Biochemist: The target is a CheY-like response regulator receiver domain protein from Anaeromyxobacter. The site mixes small nonpolar side chains with charged ones and loop backbone, so a binder has to cover greasy surface without stranding polar groups.

The target sequence is: METAGNVVRRVILVEDDPGMREAIRALLVRVGYQVAPAVDGAEAWELLARGPRPAAVLVDLYTPRMTGHDLVARIRRTPRLAVVPIIAMSGERASRDRPAAEAFLEKPFSREQLEWALEQVGAD

The starting nanobody is: QLQLVESGGGLVQAGGSLRLSCTASGSILAAGWFRQGPGKEREFVAVIFFKTGSTYYVDSVKGRFTISRDNAKNTLYLQMNSLKSEDTAVYYCAARPAGPSPEMYWGKGTRVTVSS

Here is the predicted structure of the unmutated complex.
């Protein structure tokens, strides 16, 4: 649902599994976001470094090449990106090693859980 | 447009303390402090997310600097303790307003000089 007419709510989604990536992308679209998908932290960084600042980054912590942890650290140390909200995702056996992310989603998650996380980080 | 006004900079002896403030003209989703030393690029210092209170710091200031907020006043603070000469910089406040827009706004900066 459009909130301001001129504002595009864009999320960068970082997930290496193609089935999971598409499932999460579809959920984000249903809750009203445009999605820029990435397979790993390196691809996500390319989108962040060259493109517009997103409303949020939804990141799987364990992606190849550049891990989600490395991506989070890089975002935080980059001045124009340091205030971008980050929602971290992980599997059922979520680690106690949570990065400096504003919200955490344990996969699998529902539409309602995703909406709640987006609201908690202020991306809505 | 979110307007940001910093204050609290000045000259201080090494080992001393300063408190920076930044007041915003409206509600903040997230805000932080950044600094630019002579001949250097602007670097991240600390960020706080206003809804949750979550914070993140660059390693070089952990344990010495504390970022905090006052949601009612749309204000963030940076308490700087155990100051070192390498902390000398112009300190900038930056913030993303509450709401869906990803826009980020900057203050004009306040100078901190740490003398030995």
């Amino acid at each position: 649902m459009e909130t301001a007419g001129n504002v595009v709510r864009r999320v960068i989604l970082v997930e290496d599994d193609p089935g999971m990536r598409e499932a999460i992308r579809a959920l984000l679209v249903r809750v009203g976001y445009q999605v820029a998908p990435a397979v790993d932290g390196a691809e996500a960084w390319e989108l962040l470094a060259r493109g517009p600042r997103p409303a949020a980054v939804l990141v799987d912590l364990y992606t190849p090449r550049m891990t989600g942890h490395d991506l989070v650290a890089r975002i935080r140390r980059t001045p124009r990106l340091a205030v971008v909200p980050i929602i971290a995702m992980s599997g059922e056996r979520a680690s106690r090693d949570r990065p400096a992310a504003e919200a955490f989603l344990e996969k699998p998650f529902s539409r309602e859980q995703l909406e709640w996380a987006l609201e908690q980080v202020g991306a809505d | 447009q979110l307007q940001l006004v910093e204050s609290g900079g000045g000259l201080v002896q090494a080992g001393g303390s300063l408190r920076l403030s930044c007041t915003a003209s409206g509600s903040i989703l997230a805000a932080g402090w950044f600094r630019q030393g002579p001949g250097k690029e602007r670097e991240f210092v600390a960020v706080i997310f206003f809804k949750t209170g979550s914070t993140y710091y660059v390693d070089s200031v952990k344990g010495r600097f504390t970022i905090s907020r006052d949601n009612a006043k749309n204000t963030l603070y940076l308490q700087m303790n155990s100051l070192k000469s390498e902390d000398t910089a112009v300190y900038y406040c930056a913030a993303r307003p509450a709401g869906p827009s990803p826009e980020m706004y900057w203050g004009k900066g306040t100078r901190v000089t740490v003398s030995s």

Numbering runs sequentially along each chain, with no antibody scheme. What kind of evidence do we have?

Structural biologist: Every structure and binding effect here is computed, and none is measured. In the starting model, binder Phe49 lies against target Arg76, Val83, Val84, Pro85 and Glu102, while binder Arg96 hydrogen-bonds to the backbone of target Pro54 and Ala55. Each variant is compared with the best design so far, the template.

Biochemist: Does the p.Pro102Tyr variant outperform the starting template at binding?

Structural biologist: No, it is predicted to underperform. This CDR3 position keeps its backbone hydrogen bond to target Arg53, and the tyrosine reaches target Val7 and Ala55. However, binder Arg96 loses its contacts with target Ala55 and Val83, so the ring may be competing with a useful neighbour.

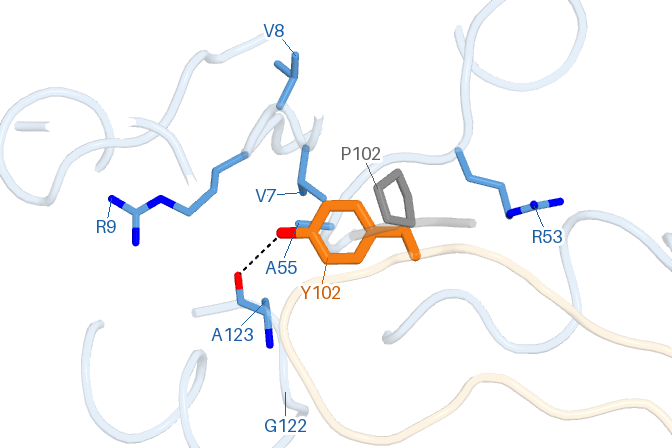
The p.Pro102Tyr replacement, with the old side chain gray, the new one orange, and target residues including Val7, Arg53 and Ala55 blue. Here and below, any dashes link polar atoms that lie close in one sampled model; the text goes by what most predictions agree on, which may be fewer bonds.

Biochemist: Would the nanobody bind better or worse after p.Gly99Tyr?

Structural biologist: Far worse, by prediction. The CDR3 glycine only grazes target Gly122, and tyrosine finds no lasting partner. Binder Arg96 loses target Ala55 and ends up near the like charge of target Arg53. The loop may need glycine's small size or flexibility.

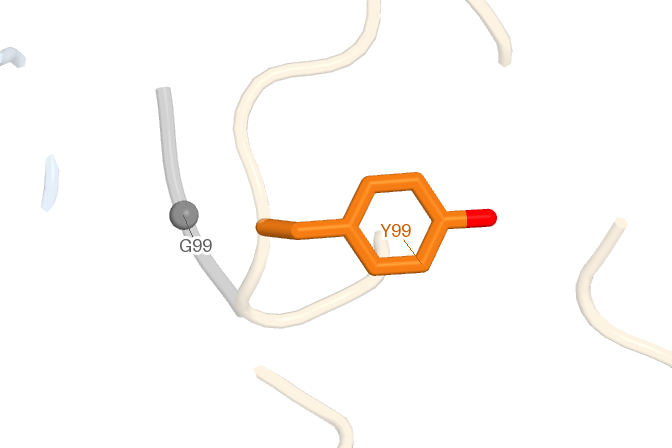
The p.Gly99Tyr replacement, with the old binder laid onto the new pose and no target residue near enough to draw.

Biochemist: True or false: p.Pro102Gly + p.Glu103Asp would boost affinity.

Structural biologist: False; predicted affinity goes down. Binder position 102 gives up its hydrogen bond and packing with target Arg53, while either acid at 103 only brushes that arginine. Binder Arg96 again loses target Ala55. A looser CDR3 is plausible, but neither replacement can be blamed alone.

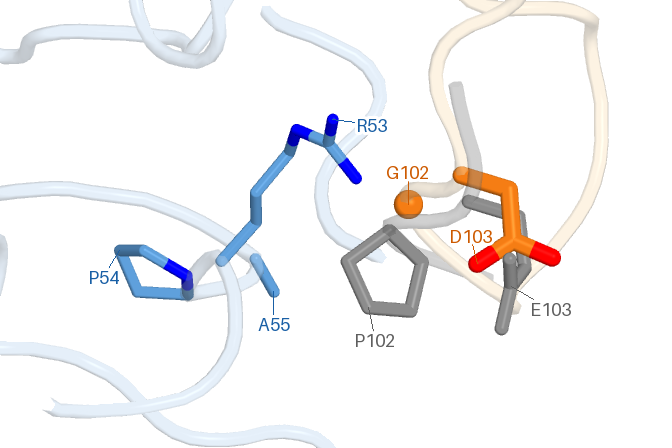
The p.Pro102Gly + p.Glu103Asp replacements beside target Arg53, Pro54 and Ala55.

Biochemist: Any binding penalty from p.Met104Gln?

Structural biologist: None predicted, and no bonus either. Near the end of CDR3, glutamine keeps methionine's contacts with target Arg53 and Val83, drops Arg80, and hydrogen-bonds to the Pro79 backbone. Binder Glu103 gains a salt bridge to target Arg53, but binder Phe44, Tyr56 and Arg96 lose some packing, perhaps cancelling the gains.

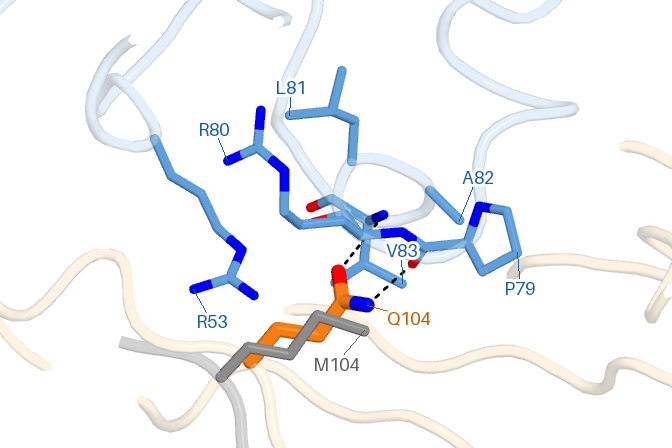
The p.Met104Gln replacement with target Arg53 and Pro79 through Val83.

Biochemist: For binding, is p.Ser54Asn an upgrade or a downgrade?

Structural biologist: A predicted downgrade. The CDR2 serine has no stable contact, whereas asparagine hydrogen-bonds to the backbone of target Glu102. Meanwhile binder Arg96 comes off target Val83, and binder Met104 off target Arg53, which may outweigh the new bond.

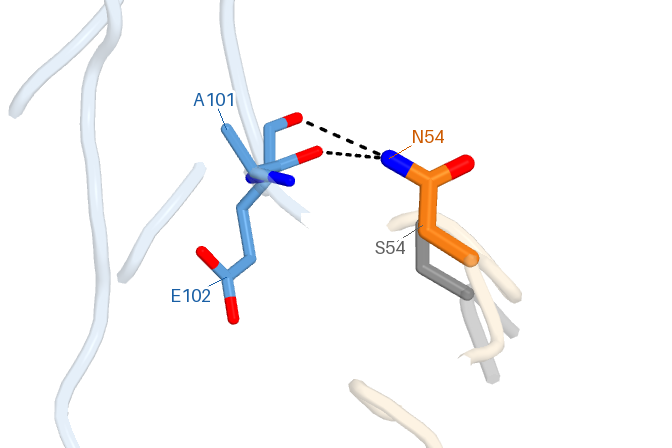
The p.Ser54Asn replacement beside target Ala101 and Glu102.

Biochemist: What happens to binding if we go with p.Tyr56Ile?

Structural biologist: It is expected to get much weaker. Just past CDR2, the tyrosine rests on target Arg76 and Ala100. With isoleucine, the nanobody cannot be placed reliably, so it is only an inference that a shorter, branched chain fails to stand in for the ring.

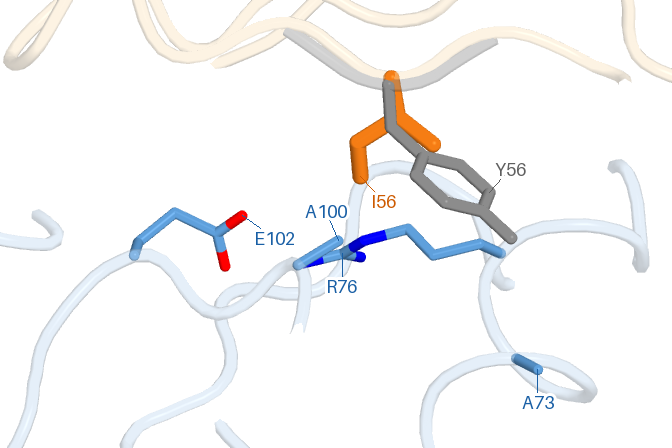
The p.Tyr56Ile variant laid onto the template's pose, near target Arg76, Ala100 and Glu102.

Biochemist: Does p.Phe49Tyr outperform the template?

Structural biologist: No, its modelled binding falls far short. This CDR2 phenylalanine covers the target's nonpolar stretch from Val83 to Pro85, where an added hydroxyl might be costly to bury. The variant yields no trustworthy arrangement in which to check that idea.

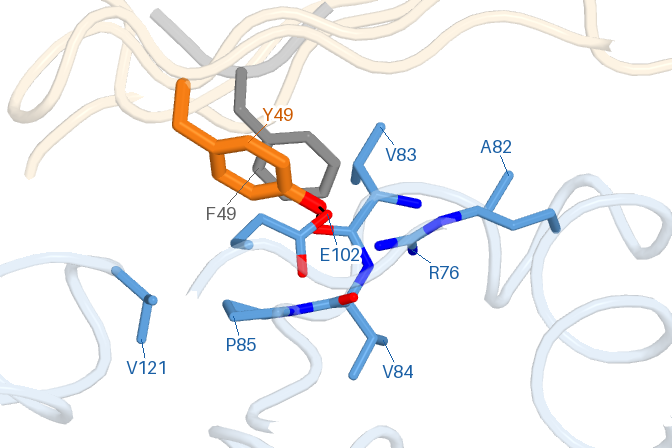
The p.Phe49Tyr replacement among target Arg76, Val83, Val84, Pro85 and Glu102.

Biochemist: Would binding be better or worse after p.Gly32Val + p.Pro102Thr?

Structural biologist: Better, the prediction says, and this becomes the template. Just after CDR1, valine reaches target Ala82 and Val83 where glycine has no steady contact. Threonine preserves proline's contacts with target Arg53. Binder Phe34 also gains target Arg77, though binder Val47 loses target Val83. Filling a nonpolar gap is an attractive explanation, but this comparison cannot separate the replacements.

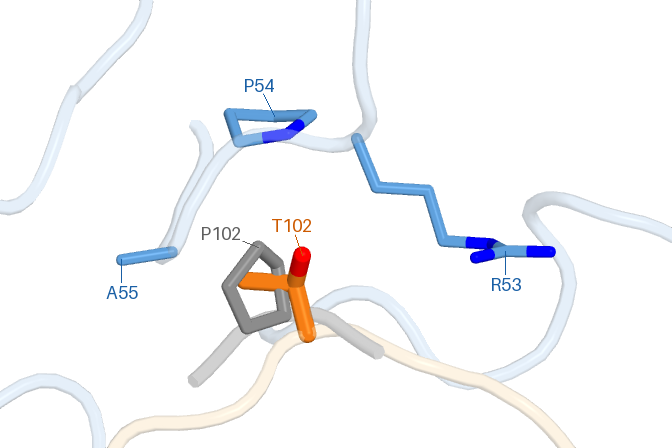
The p.Pro102Thr replacement beside target Arg53, Pro54 and Ala55.

Biochemist: True or false: p.Ser54Asn would boost affinity on this template.

Structural biologist: True, computed affinity goes up, and the replacement is kept. Here serine touches target Glu102, while asparagine holds nothing steadily. The pose shifts: binder Phe49 leaves target Val83 and Val84 for Ala100 and Ala101, and binder Tyr56 hydrogen-bonds to the backbone of target Pro99. The benefit seems indirect, which could explain why the same replacement fares differently in the starting design.

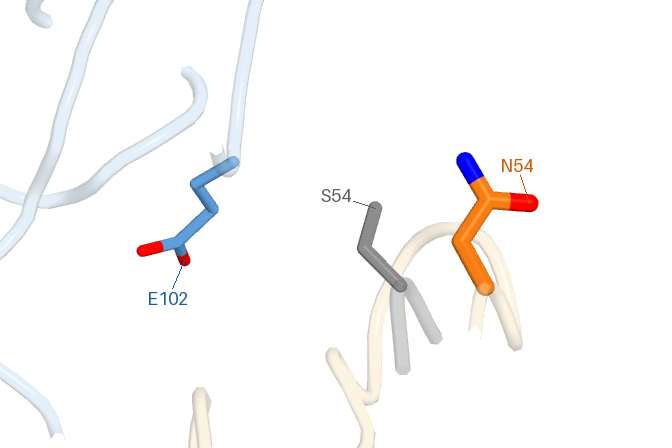
The p.Ser54Asn replacement with target Glu102.

Biochemist: Any binding penalty from p.Met104Gln now?

Structural biologist: None; it's a predicted bonus, and it joins the template. Methionine lies against target Arg80 and Val83. Glutamine still touches Val83 and hydrogen-bonds to the target backbone at Pro79, Ala82 and Val83, while binder Ser101 picks up target Ala55. An amide can both donate and accept hydrogen bonds, and the shifted pose probably lets it fit this loop more fully.

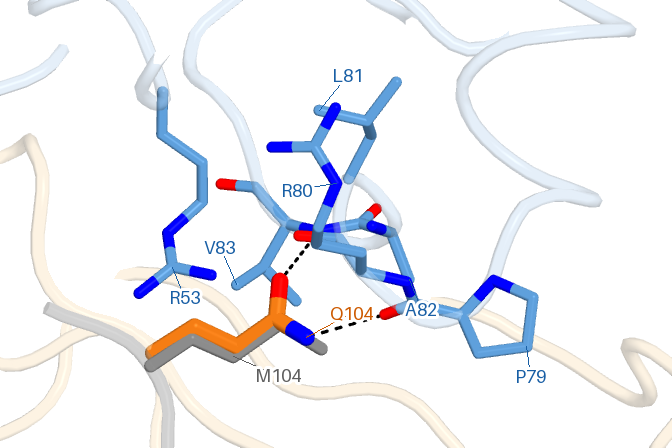
The p.Met104Gln replacement near target Pro79, Arg80, Ala82 and Val83.

Biochemist: Is p.Phe49Leu an upgrade or a downgrade for binding?

Structural biologist: A large downgrade in the model. The ring spans target Arg76, Ala100, Ala101 and Glu102, and leucine retains only Glu102. Binder Arg96 finds other backbone partners but loses its bond to target Val83 and its salt bridge to target Glu102. Hydrophobicity alone apparently cannot replace the broad, flat ring.

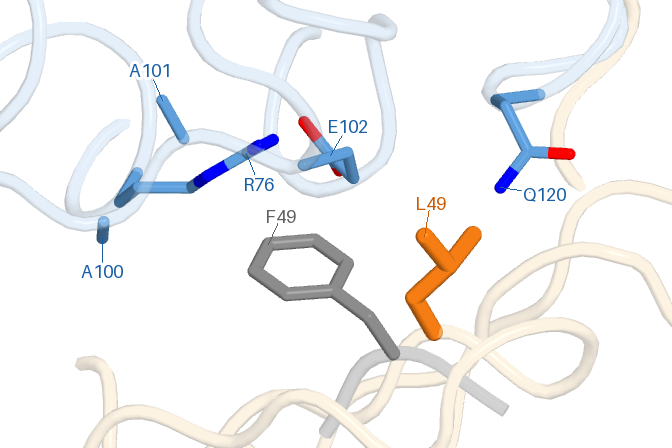
The p.Phe49Leu replacement with target Arg76, Ala100, Ala101 and Glu102.

Biochemist: What happens to binding with p.Asn54Ser + p.Thr102Pro?

Structural biologist: Nothing really; it is predicted to be roughly unchanged, so the template stays. Asparagine only skims target Arg98, and serine has no regular partner. Proline keeps the backbone bond to target Arg53 and adds packing from Arg53 to Ala55, while binder Ser101 loses target Ala55. Both replacements restore starting residues, suggesting that binder Val32 and Gln104 together can sustain the improvement.

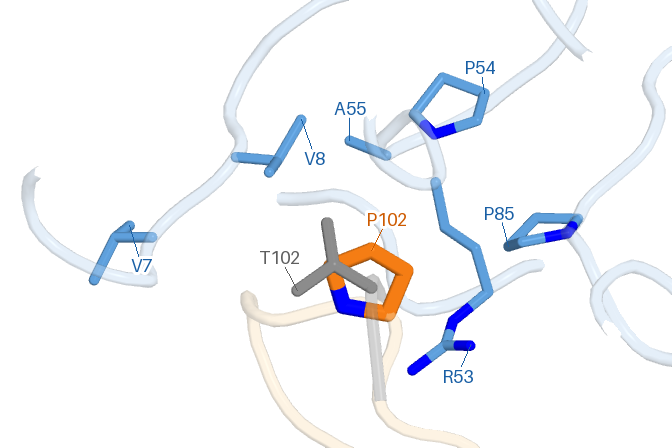
The p.Thr102Pro replacement near target Arg53, Pro54 and Ala55.

Biochemist: Does the p.Phe49Lys variant outperform the template at binding?

Structural biologist: No, it is computed to underperform badly. Lysine trades the ring's contacts for packing and a backbone hydrogen bond at target Val121. The pose moves, separating binder Phe44 from target Arg77 and binder Lys51 from target Gln120. A flexible, charged chain seems unable to seat the interface as phenylalanine does.

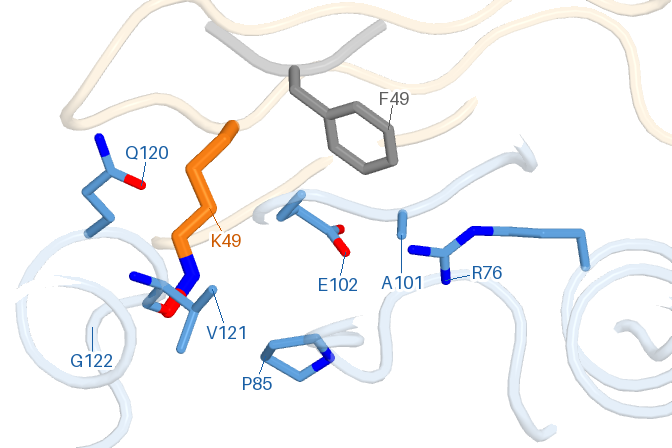
The p.Phe49Lys replacement with target Arg76, Glu102, Gln120 and Val121.

Biochemist: Would the nanobody bind better or worse after p.Asn54Phe?

Structural biologist: Worse, according to the prediction. Unlike the nearly free asparagine, the new ring settles on target Ala100, Ala101 and Glu102. Binder Phe49 loses those alanines, and binder Tyr56 loses its bond to target Pro99. The phenylalanines appear to compete for the same surface.

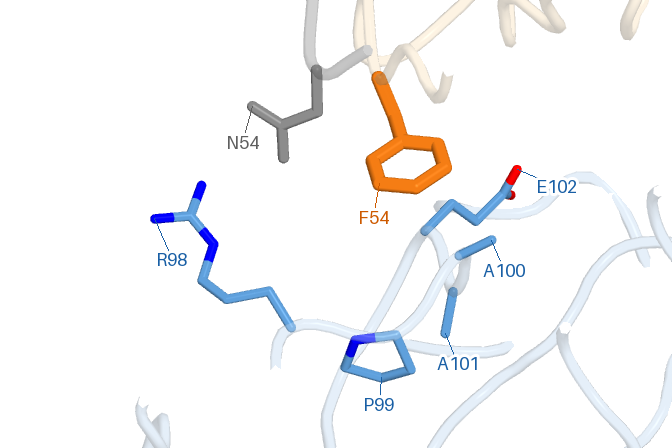
The p.Asn54Phe replacement beside target Arg98 through Glu102.

Biochemist: True or false: p.Ser101Phe would raise affinity.

Structural biologist: False; modelled affinity stays level. This CDR3 serine touches target Ala55 and hydrogen-bonds to its backbone, whereas phenylalanine makes no persistent contact. The serine's bond may be worth little more than one to water. The template keeps serine.

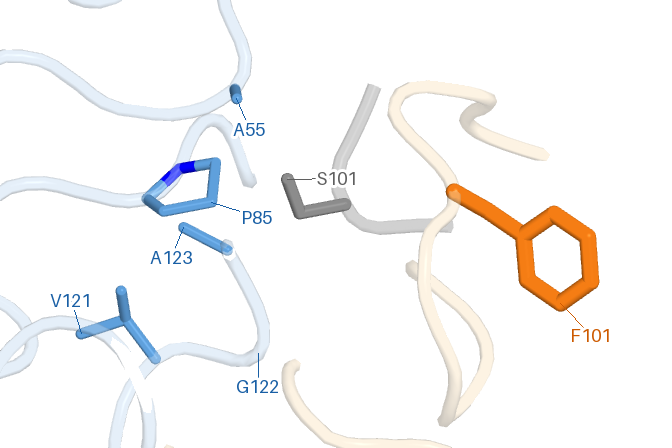
The p.Ser101Phe replacement near target Ala55, Pro85 and Gly122.

Biochemist: Is there a binding penalty from p.Val32Ile?

Structural biologist: None is expected, nor any bonus. Valine touches target Val83 in this template, and isoleucine reaches Ala82 as well. Either branched, nonpolar chain seems to cover the patch adequately, and valine stays.

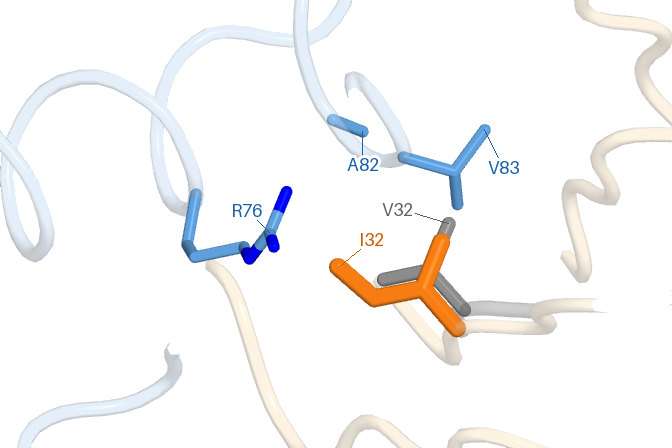
The p.Val32Ile replacement with target Arg76, Ala82 and Val83.

Biochemist: For binding, is p.Ala30Ile an upgrade or a downgrade?

Structural biologist: A computed downgrade. The CDR1 alanine sits against target Val83, and isoleucine extends to Pro85. Binder Arg96 now bonds to target Ala55, losing its backbone bonds to target Val83 and Val121 and its salt bridge to Glu102. The extra bulk probably displaces that arginine.

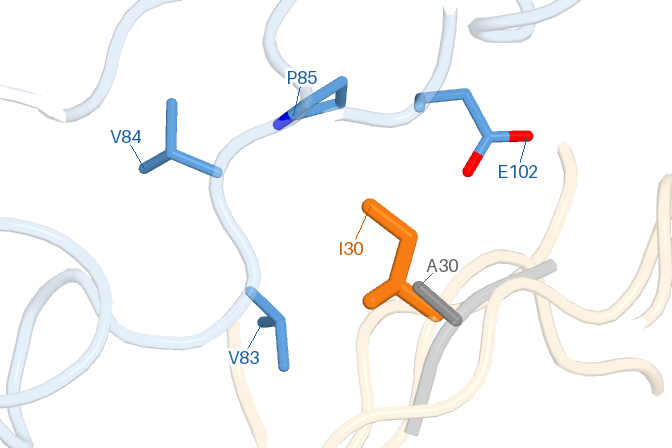
The p.Ala30Ile replacement beside target Val83, Val84, Pro85 and Glu102.

Biochemist: What happens to binding if we go with p.Tyr56Asp?

Structural biologist: Predicted binding gets weaker. Tyrosine hydrogen-bonds to target Arg98 and the Pro99 backbone while lying against Pro99 and Ala100. Aspartate keeps only Ala100, and binder Ser101 loses target Ala55. No salt bridge to target Arg98 appears, perhaps because the acid is too short.

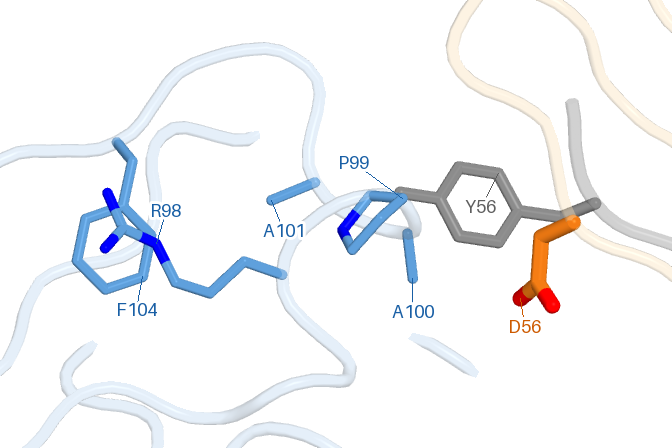
The p.Tyr56Asp replacement near target Arg98, Pro99 and Ala100.

Biochemist: Which design comes out best overall?

Structural biologist: The one carrying p.Gly32Val + p.Ser54Asn + p.Pro102Thr + p.Met104Gln. It is predicted to bind far better than the start, with a confidently modelled interface.

Its sequence is: QLQLVESGGGLVQAGGSLRLSCTASGSILAAVWFRQGPGKEREFVAVIFFKTGNTYYVDSVKGRFTISRDNAKNTLYLQMNSLKSEDTAVYYCAARPAGPSTEQYWGKGTRVTVSS

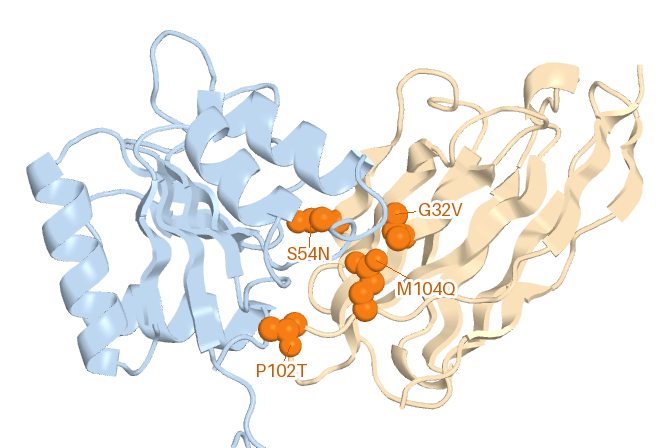
The whole final complex, with the target pale blue, the binder pale orange, and side chains that differ from the start as orange spheres.

Biochemist: So what does this target want from a binder?

Structural biologist: The predictions favor nonpolar cover from target Arg76 to Pro85, combined with hydrogen bonds to the loop backbone. On the binder, that means a small Ala30, valine or isoleucine at 32, and an amide at 104 once the pose suits it. Binder Phe34, Phe44 and Trp106 add aromatic packing, though no variant tests them.

They also favor binder Phe49 and Tyr56 against the target loop from Arg98 to Glu102, with a plain ring at 49 and a ring able to hydrogen-bond at 56. Binder Arg96 appears to need room to reach the target's backbone and Glu102. Binder position 101 is more forgiving, and 102 accepts threonine or proline.

They disfavor replacing binder Phe49 or Tyr56, and adding bulk at binder positions 30, 54, 99 or 102, where a larger side chain tends to cost other binder residues their contacts.